# Redesigning a minibinder against a CoA-binding domain-containing protein

The target is a CoA-binding domain-containing protein from an Ignavibacteriales bacterium, or possibly one domain of it.

Target sequence: MRSYMKTVSKAQIDNFMSQKKIAIVGFSRNPKDFTRNLSKDLSVRGYELYPVNPNANEIEGKKCYSNVNSIEDEINAAMIFTKGETLSANLDEAVNKGIKNIWLNFDQKFSSDVITKIEKYEKQGTNVIHGFCPYMFIEDPQFFHKAHRFFKKLFGSFPG

Starting binder: SREIAKMVGEYTYRFMRRFAGVELAMEFYNLFQEKGEDKAREVGYEFYKIFDKYMNGLYKSDEEVKEALIEFYEKVVRILN

Co-folded model of the target and the binder:
């Protein structure tokens, strides 16, 4: 039997996305980074975001938190974009703060340490989402235009 | 390529989410991310038949689109296994 994590359900996604205040752990100083674009798209959709990066006090004139524990507001959702041992530590920090909804970006295999922690925290009641990019669950008003262009470029038009 | 597979997976997922529901879309996406990279053009072409038909207004209802997407998913399972 191979080791693998529990499949993420729709209910888990719905529970996360019902949280309007979200910590973005690993928020980049680079304005072209994925975390920056995702945060803009979530903000436009009414989410209140709390950027977390230990190496910045502010980004583009807005407060940046050194860790999730420094966030004064009550918060119950975090997206974690760090990797390796940093990811492992950030997961512990979020759970220890009492955050019940945690989204881990799917980009590579998690280490066995991280997998063990995910299983432990899920058993304790934490909603842990993995294997999906958050963009998979937010609307893109340009979707039909982008997709149409992509597929026509790839395959051309069908004859009549 | 890996970029083409990524785009096929994401765009197919988004369309399925809208018309066939998030649960089926997530099932497709999980399978495609696990096994779909080397077959991305084939899977993409099968999806594009549905997408192009939809964009040309040739489905009678959203229920017809959903039925086509269920059949598409069954075909994807066969393609990837």
């Amino acid at each position: 039997m191979r080791s693998y994590m529990k499949t993420v359900s729709k209910a888990q996604i719905d529970n996360f996305m019902s949280q309007k205040k979200i910590a973005i752990v690993g928020f980049s100083r680079n304005p072209k980074d994925f975390t920056r674009n995702l945060s803009k798209d979530l903000s436009v959709r009414g989410y209140e975001l709390y950027p977390v990066n230990p190496n910045a006090n502010e980004i583009e004139g807005k407060k940046c938190y050194s860790n999730v524990n420094s966030i004064e507001d009550e918060i119950n959702a975090a997206m974690i974009f760090t990797k390796g041992e940093t990811l492992s530590a950030n997961l512990d920090e979020a759970v220890n703060k009492g955050i019940k909804n945690i989204w881990l970006n799917f980009d590579q295999k998690f280490s066995s340490d991280v997998i063990t922690k995910i299983e432990k925290y899920e058993k304790q009641g934490t909603n842990v989402i993995h294997g999906f990019c958050p963009y998979m669950f937010i609307e893109d008003p340009q979707f039909f235009h982008k997709a149409h262009r992509f597929f026509k470029k790839l395959f051309g038009s069908f004859p009549g | 390529s890996r970029e083409i597979a990524k785009m096929v997976g994401e765009y197919t997922y988004r369309f399925m989410r809208r018309f066939a529901g998030v649960e089926l879309a997530m099932e497709f996406y999980n399978l495609f991310q696990e096994k779909g990279e080397d077959k991305a053009r084939e899977v993409g072409y099968e999806f594009y038949k549905i997408f192009d038909k939809y964009m040309n207004g040739l489905y009678k209802s959203d229920e017809e689109v959903k039925e086509a997407l269920i059949e598409f998913y069954e075909k994807v399972v066969r393609i990837l296994n």

All structures and binding outcomes here are computed predictions, not measurements.

## Design 1

Problem: Binder glutamate 10 in helix 1 touches target Met136, and valine 22 in helix 2 touches target Lys10 and Phe137. Is predicted binding better on mutating glutamate 10 to methionine and valine 22 to aspartate?

Solution: Yes, better, and this becomes the current lead. Met10 contacts target Cys133 and Met136, while Asp22 only grazes Lys10. Methionine plausibly suits its nonpolar neighbours, though either mutation could be responsible.

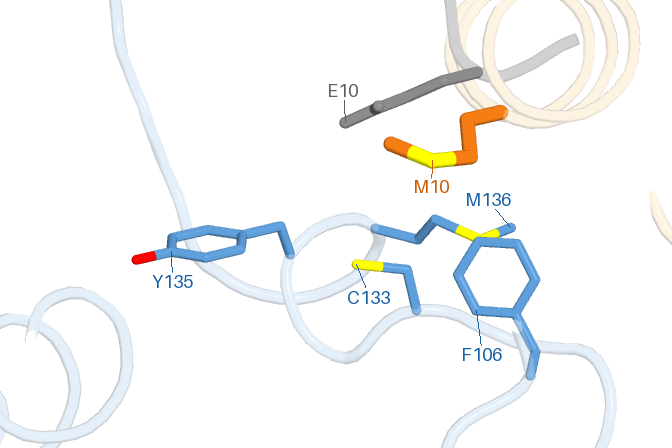
Glutamate 10 to methionine, old side chain gray and new orange, with target Phe106, Cys133, Tyr135 and Met136 in blue. In every panel, a dashed line is a polar contact in that particular model; the text goes by what most predictions agree on, which may be fewer bonds.

## Design 2

Problem: Binder Tyr13 rests on target Met136 and Phe137, and Tyr45, in helix 3, on target Phe155 and Phe158. Would mutating tyrosine 13 and tyrosine 45 to arginine alter predicted binding?

Solution: Yes, it weakens greatly, so the current lead stays. The binder shifts, Arg13 finds no stable contact, and Arg45 keeps only Phe155. Charged side chains probably suit these hydrophobic patches poorly.

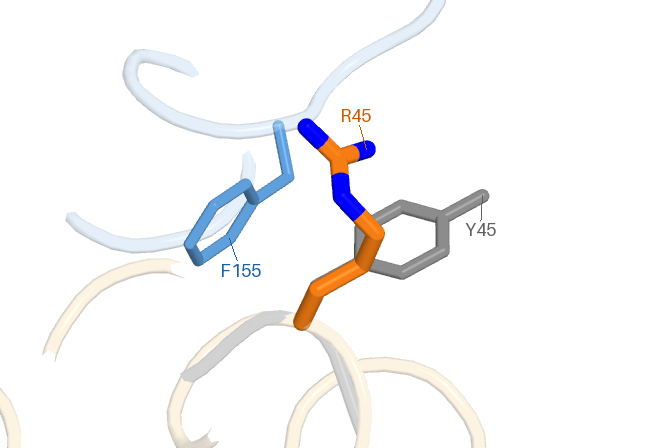
Tyrosine 45 to arginine near target Phe155, with the old binder overlaid on the new pose.

## Design 3

Problem: Binder Tyr48 touches target Phe151, Lys152, Phe155 and Phe158 and hydrogen-bonds to the Gly156 backbone. Binder Phe51 meets target Phe144, Ala147, His148 and Phe151. Does mutating tyrosine 48 to tryptophan and phenylalanine 51 to methionine make a stronger binder or a weaker one?

Solution: Neither; predicted binding is equivalent, and the pair is not kept. Trp48 gains His148 but loses Phe158 and the hydrogen bond, while Met51 loses Phe151. Similar hydrophobic coverage may explain the tie.

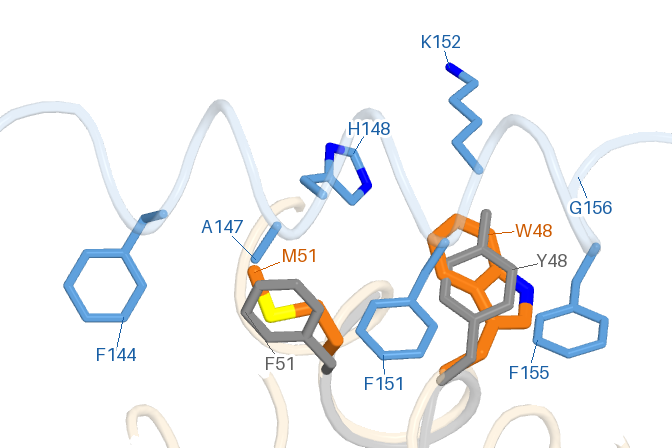
Tyrosine 48 to tryptophan and phenylalanine 51 to methionine, with target Phe144, His148, Phe151 and Phe155.

## Design 4

Problem: Binder Tyr11 lies against target Phe143, Ala147, Phe150 and Phe151. After mutating tyrosine 11 to glutamate, does the binder hold on as well?

Solution: Yes, it is predicted to hold even better and becomes the current lead. Glu11 keeps only Ala147 and Phe151, while binder Val8 switches from target Phe150 to Phe151. These contacts do not explain the gain.

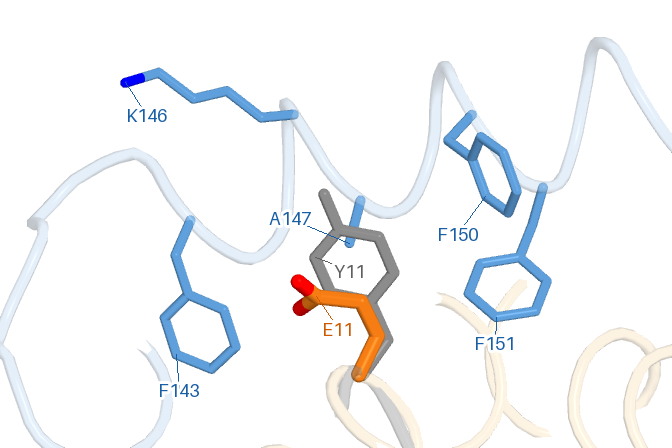
Tyrosine 11 to glutamate, with target Phe143, Ala147, Phe150 and Phe151.

## Design 5

Problem: Binder Tyr13 covers target Met136 and Phe137, and Tyr45 covers target Phe155 and Phe158. Is mutating tyrosine 13 to glutamate and tyrosine 45 to methionine an improvement or a regression?

Solution: A large predicted regression, so both tyrosines stay. Glu13 retains only Met136, and Met45 only Phe155. Lost ring-to-ring packing at either site is a likely cause.

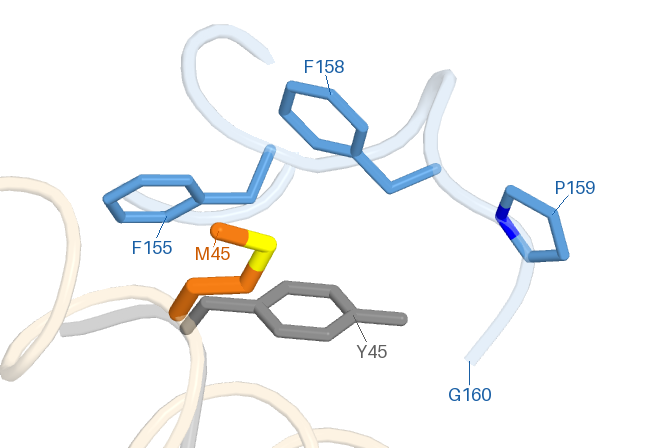
Tyrosine 45 to methionine, with target Phe155 and Phe158.

## Design 6

Problem: Binder Glu11 touches target Ala147 and Phe151, while Tyr13 and Tyr45 sit as before. Is predicted binding better on mutating glutamate 11 to phenylalanine, tyrosine 13 to histidine and tyrosine 45 to leucine?

Solution: No, worse, and the current lead stands. Phe11 adds target Phe143 and Phe150, His13 keeps target Met136 and Phe137, and Leu45 loses target Phe158. That loss may matter, as may returning a ring to position 11.

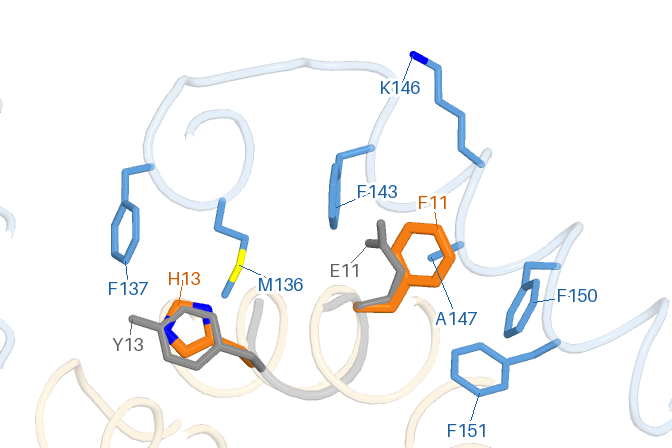
Glutamate 11 to phenylalanine and tyrosine 13 to histidine, with target Met136, Phe137, Phe143, Phe150 and Phe151.

## Design 7

Problem: Binder Lys6 forms a salt bridge with target Asp107. Tyr29 touches target Phe132 and Met136 and hydrogen-bonds to the Gly131 backbone, while Phe51 lies along the target helix bearing His148. Would mutating lysine 6 to methionine, tyrosine 29 to alanine and phenylalanine 51 to methionine change binding?

Solution: Yes, modelled binding is stronger, and this becomes the current lead. Met6 meets target Phe106, Ala29 keeps only Phe132, and Met51 preserves the old contacts. New hydrophobic packing at position 6 may help, but no mutation is isolated.

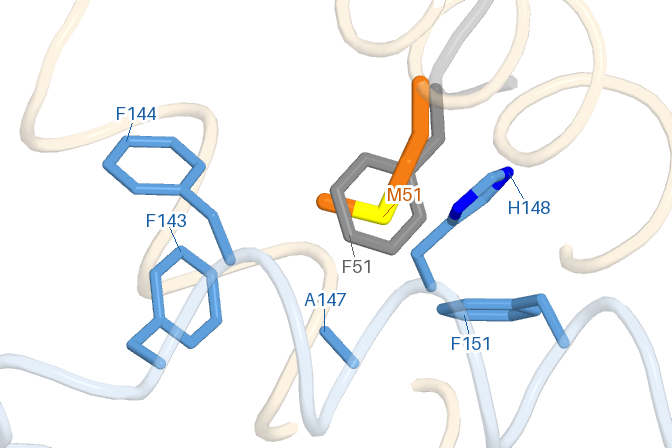
Phenylalanine 51 to methionine, with target Phe144, Ala147, His148 and Phe151.

## Design 8

Problem: Binder Arg2 and Asp22 form salt bridges with target Asp107 and Lys10 respectively, and Arg41 brushes target Leu154 and Phe155. Does mutating arginine 2 to lysine, aspartate 22 to tryptophan and arginine 41 to isoleucine strengthen or weaken the binder?

Solution: It is predicted to be weaker and is dropped. Lys2 has no lasting contact, Trp22 touches target Lys10, Ile13 and Phe137, and Ile41 meets Phe155. The extra packing probably fails to repay the lost charge pairs.

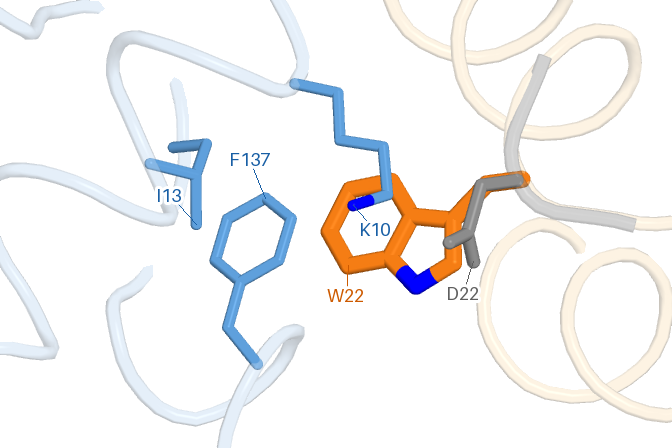
Aspartate 22 to tryptophan, with target Lys10, Ile13 and Phe137.

## Design 9

Problem: Binder Glu11 now touches target Phe143, Ala147 and Phe151, and binder Phe47 also touches Phe151. Arg17 bonds to the target's Met136 backbone and pairs with Glu139. After mutating glutamate 11 to methionine, arginine 17 to lysine and phenylalanine 47 to arginine, does the binder hold on as well?

Solution: No, its predicted hold is far weaker, and none is kept. Met11 and Arg47 retain their partners, but Lys17 loses both interactions and sits near the target's positive Lys10. Repulsion may contribute, as may placing a charge against Phe151.

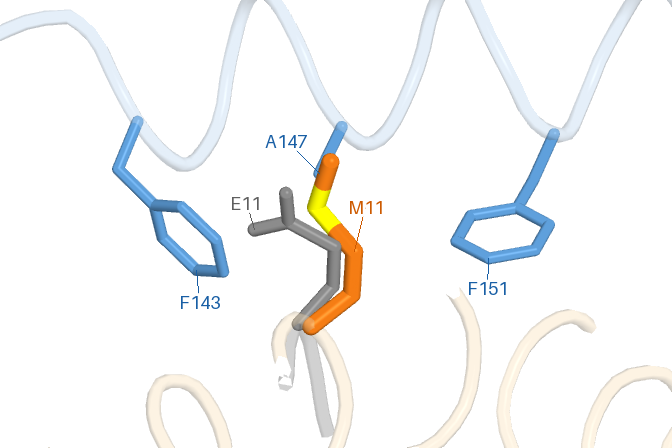
Glutamate 11 to methionine, with target Phe143, Ala147 and Phe151.

## Design 10

Problem: Binder Asp52 hydrogen-bonds to target His148 and touches Phe158. Is aspartate 52 to tryptophan an improvement or a regression?

Solution: Neither; it is computed to match the current lead, which stays. Trp52 bonds to the target's Ser157 backbone and covers Phe158 and Pro159, perhaps offsetting the lost His148 bond.

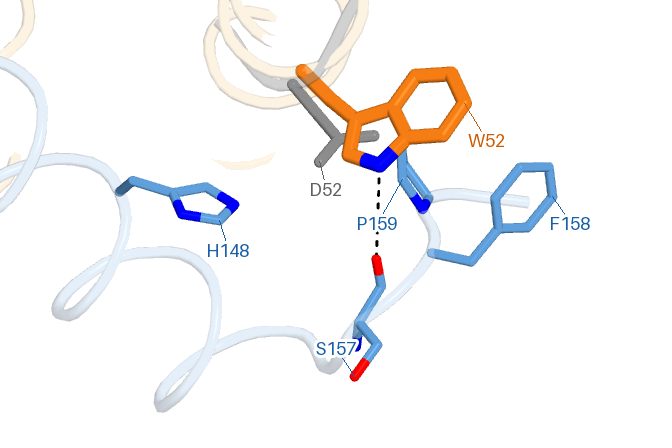
Aspartate 52 to tryptophan, with target His148, Ser157, Phe158 and Pro159.

## Design 11

Problem: Binder Met26 sits among target Val8, Lys10, Phe132 and Phe137. Is predicted binding better with methionine 26 to phenylalanine?

Solution: No, far worse, so Met26 stays. The ring adds target Ser9 and Ile13, but binder Asp22 loses its salt bridge to Lys10, and binder Asn30 leaves Phe132. A rigid ring probably displaces neighbours that flexible methionine accommodates.

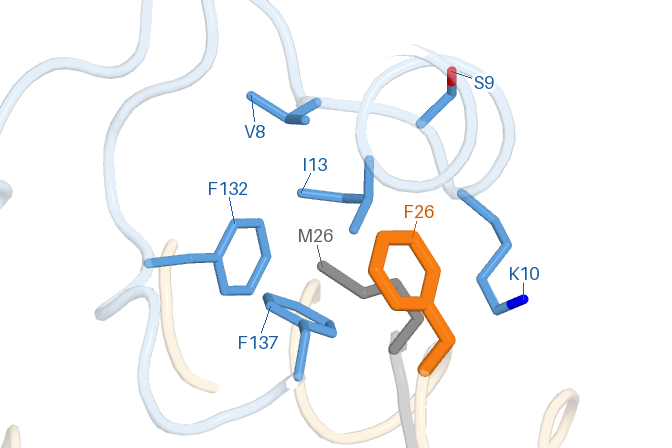
Methionine 26 to phenylalanine, with target Val8, Lys10, Phe132 and Phe137.

## Design 12

Problem: Binder Asp52 still contacts target His148 and Phe158. Would aspartate 52 to tyrosine make the binder behave any differently?

Solution: No, predicted binding is essentially unchanged, and Asp52 remains. Tyr52 touches Phe158 without bonding to His148, suggesting that this bond is dispensable.

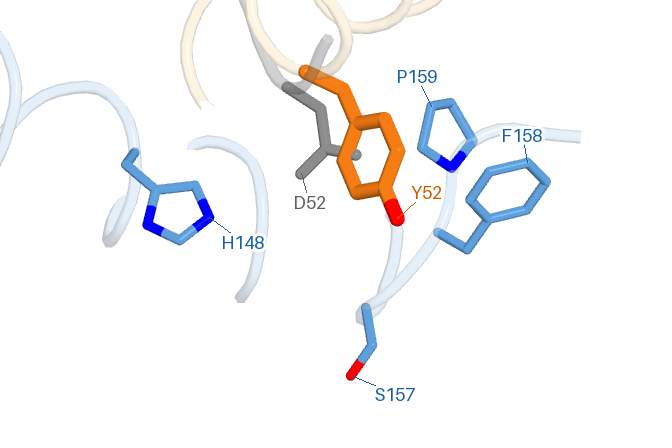
Aspartate 52 to tyrosine, with target His148, Ser157, Phe158 and Pro159.

## Design 13

Problem: Binder Arg14 lies against target Met136 and Phe143 and hydrogen-bonds to the Ile138 backbone. Does arginine 14 to leucine give a stronger binder or a weaker one?

Solution: A weaker one by prediction, so it is set aside. Leu14 keeps the packing, but its side chain cannot donate a hydrogen bond, which likely explains the decline.

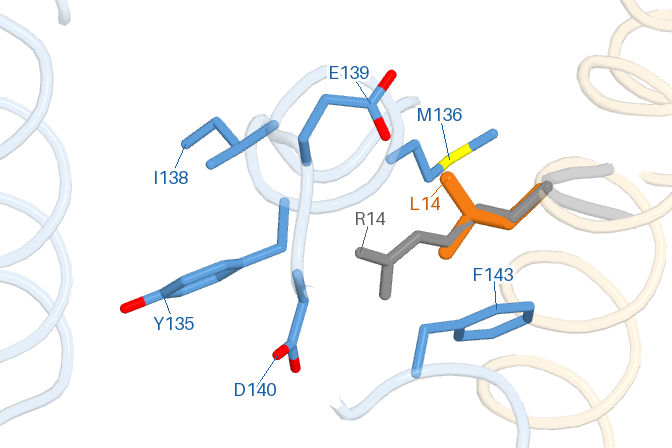
Arginine 14 to leucine, with target Met136, Ile138 and Phe143.

## Design 14

Problem: Binder Arg18 grazes target Phe144, Met26 nestles among target Val8, Lys10, Phe132 and Phe137, and Lys49 touches target Phe158. After mutating arginine 18 to glutamate, methionine 26 to tyrosine and lysine 49 to glutamate, does the binder hold on as well?

Solution: No, its modelled hold is much weaker, and the current lead stands. Glu18 meets Phe144, while Glu49 loses steady contact. Tyr26 bonds to the Val8 backbone in place of binder Asn30, and binder Ala29 and Asn30 both leave Phe132. This again suggests crowding at position 26, though the other mutations may contribute.

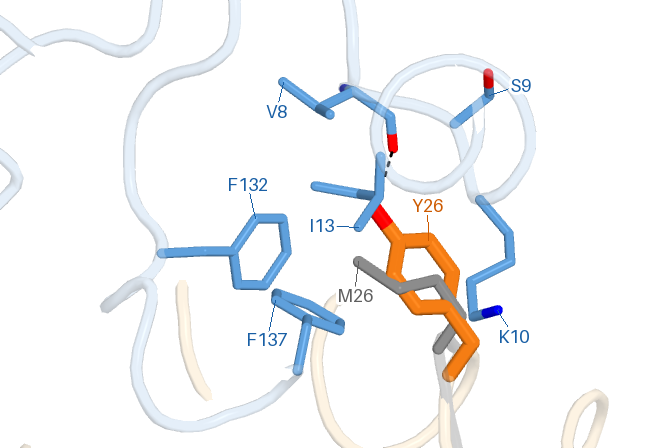
Methionine 26 to tyrosine, with target Val8, Lys10, Phe132 and Phe137.

## Design 15

Problem: Binder Arg14 bonds to the target's Ile138 backbone, and Phe47 touches target Phe151. Is mutating arginine 14 to lysine and phenylalanine 47 to isoleucine an improvement or a regression?

Solution: Neither; predicted binding is on par, and the current lead stays. Lys14 bonds to the target's Tyr135 and Ile138 backbones, and Ile47 still meets Phe151. Both seem to preserve the chemistry that matters.

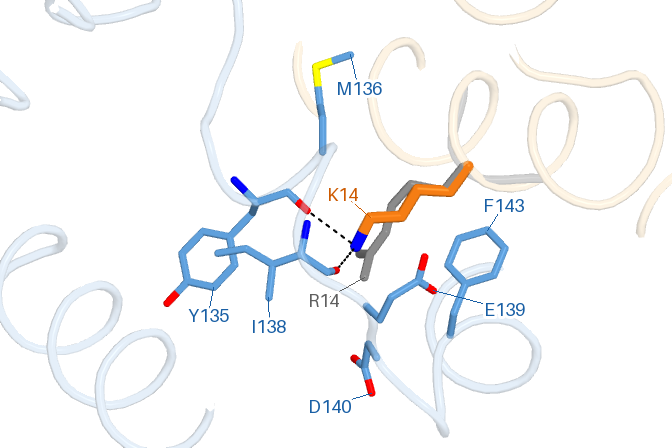
Arginine 14 to lysine, with target Tyr135, Met136, Ile138 and Phe143.

## What the predictions favor

Design 7 is the best overall, predicted to bind far better than the start. It carries Met6, Met10, Glu11, Asp22, Ala29 and Met51.

Final binder: SREIAMMVGMETYRFMRRFAGDELAMEFANLFQEKGEDKAREVGYEFYKIMDKYMNGLYKSDEEVKEALIEFYEKVVRILN

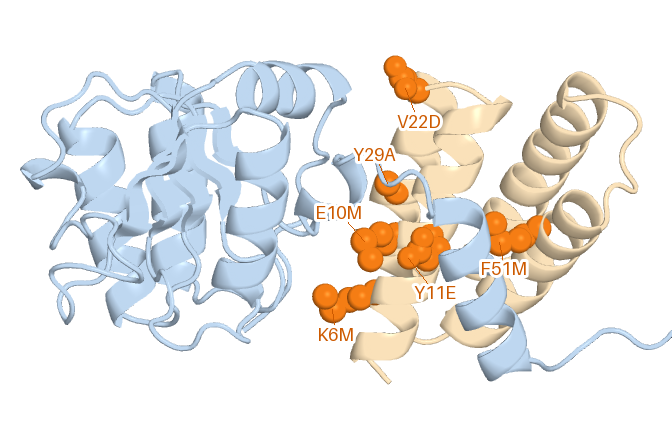
The final complex, target pale blue and binder pale orange, with mutated side chains as orange spheres.

The predictions favor hydrophobic coverage of this phenylalanine-rich target. Binder Tyr13 covers target Met136 and Phe137, while binder Tyr45, Tyr48 and Met51 line the target from Phe144 to Phe158. Methionines at binder positions 6 and 10 and alanine at 29 belong to favored combinations, though none is tested alone.

Among polar binder residues, the predictions favor a long hydrogen-bond donor at 14, glutamate over tyrosine at 11, and probably arginine at 17 and aspartate at 22. Position 52 accepts aromatic rings without benefit.

They argue against replacing flexible Met26 with an aromatic ring, removing Tyr13 and Tyr45 together, and, less certainly, trading salt bridges for bulk. Touching more of this target does not by itself improve predicted binding.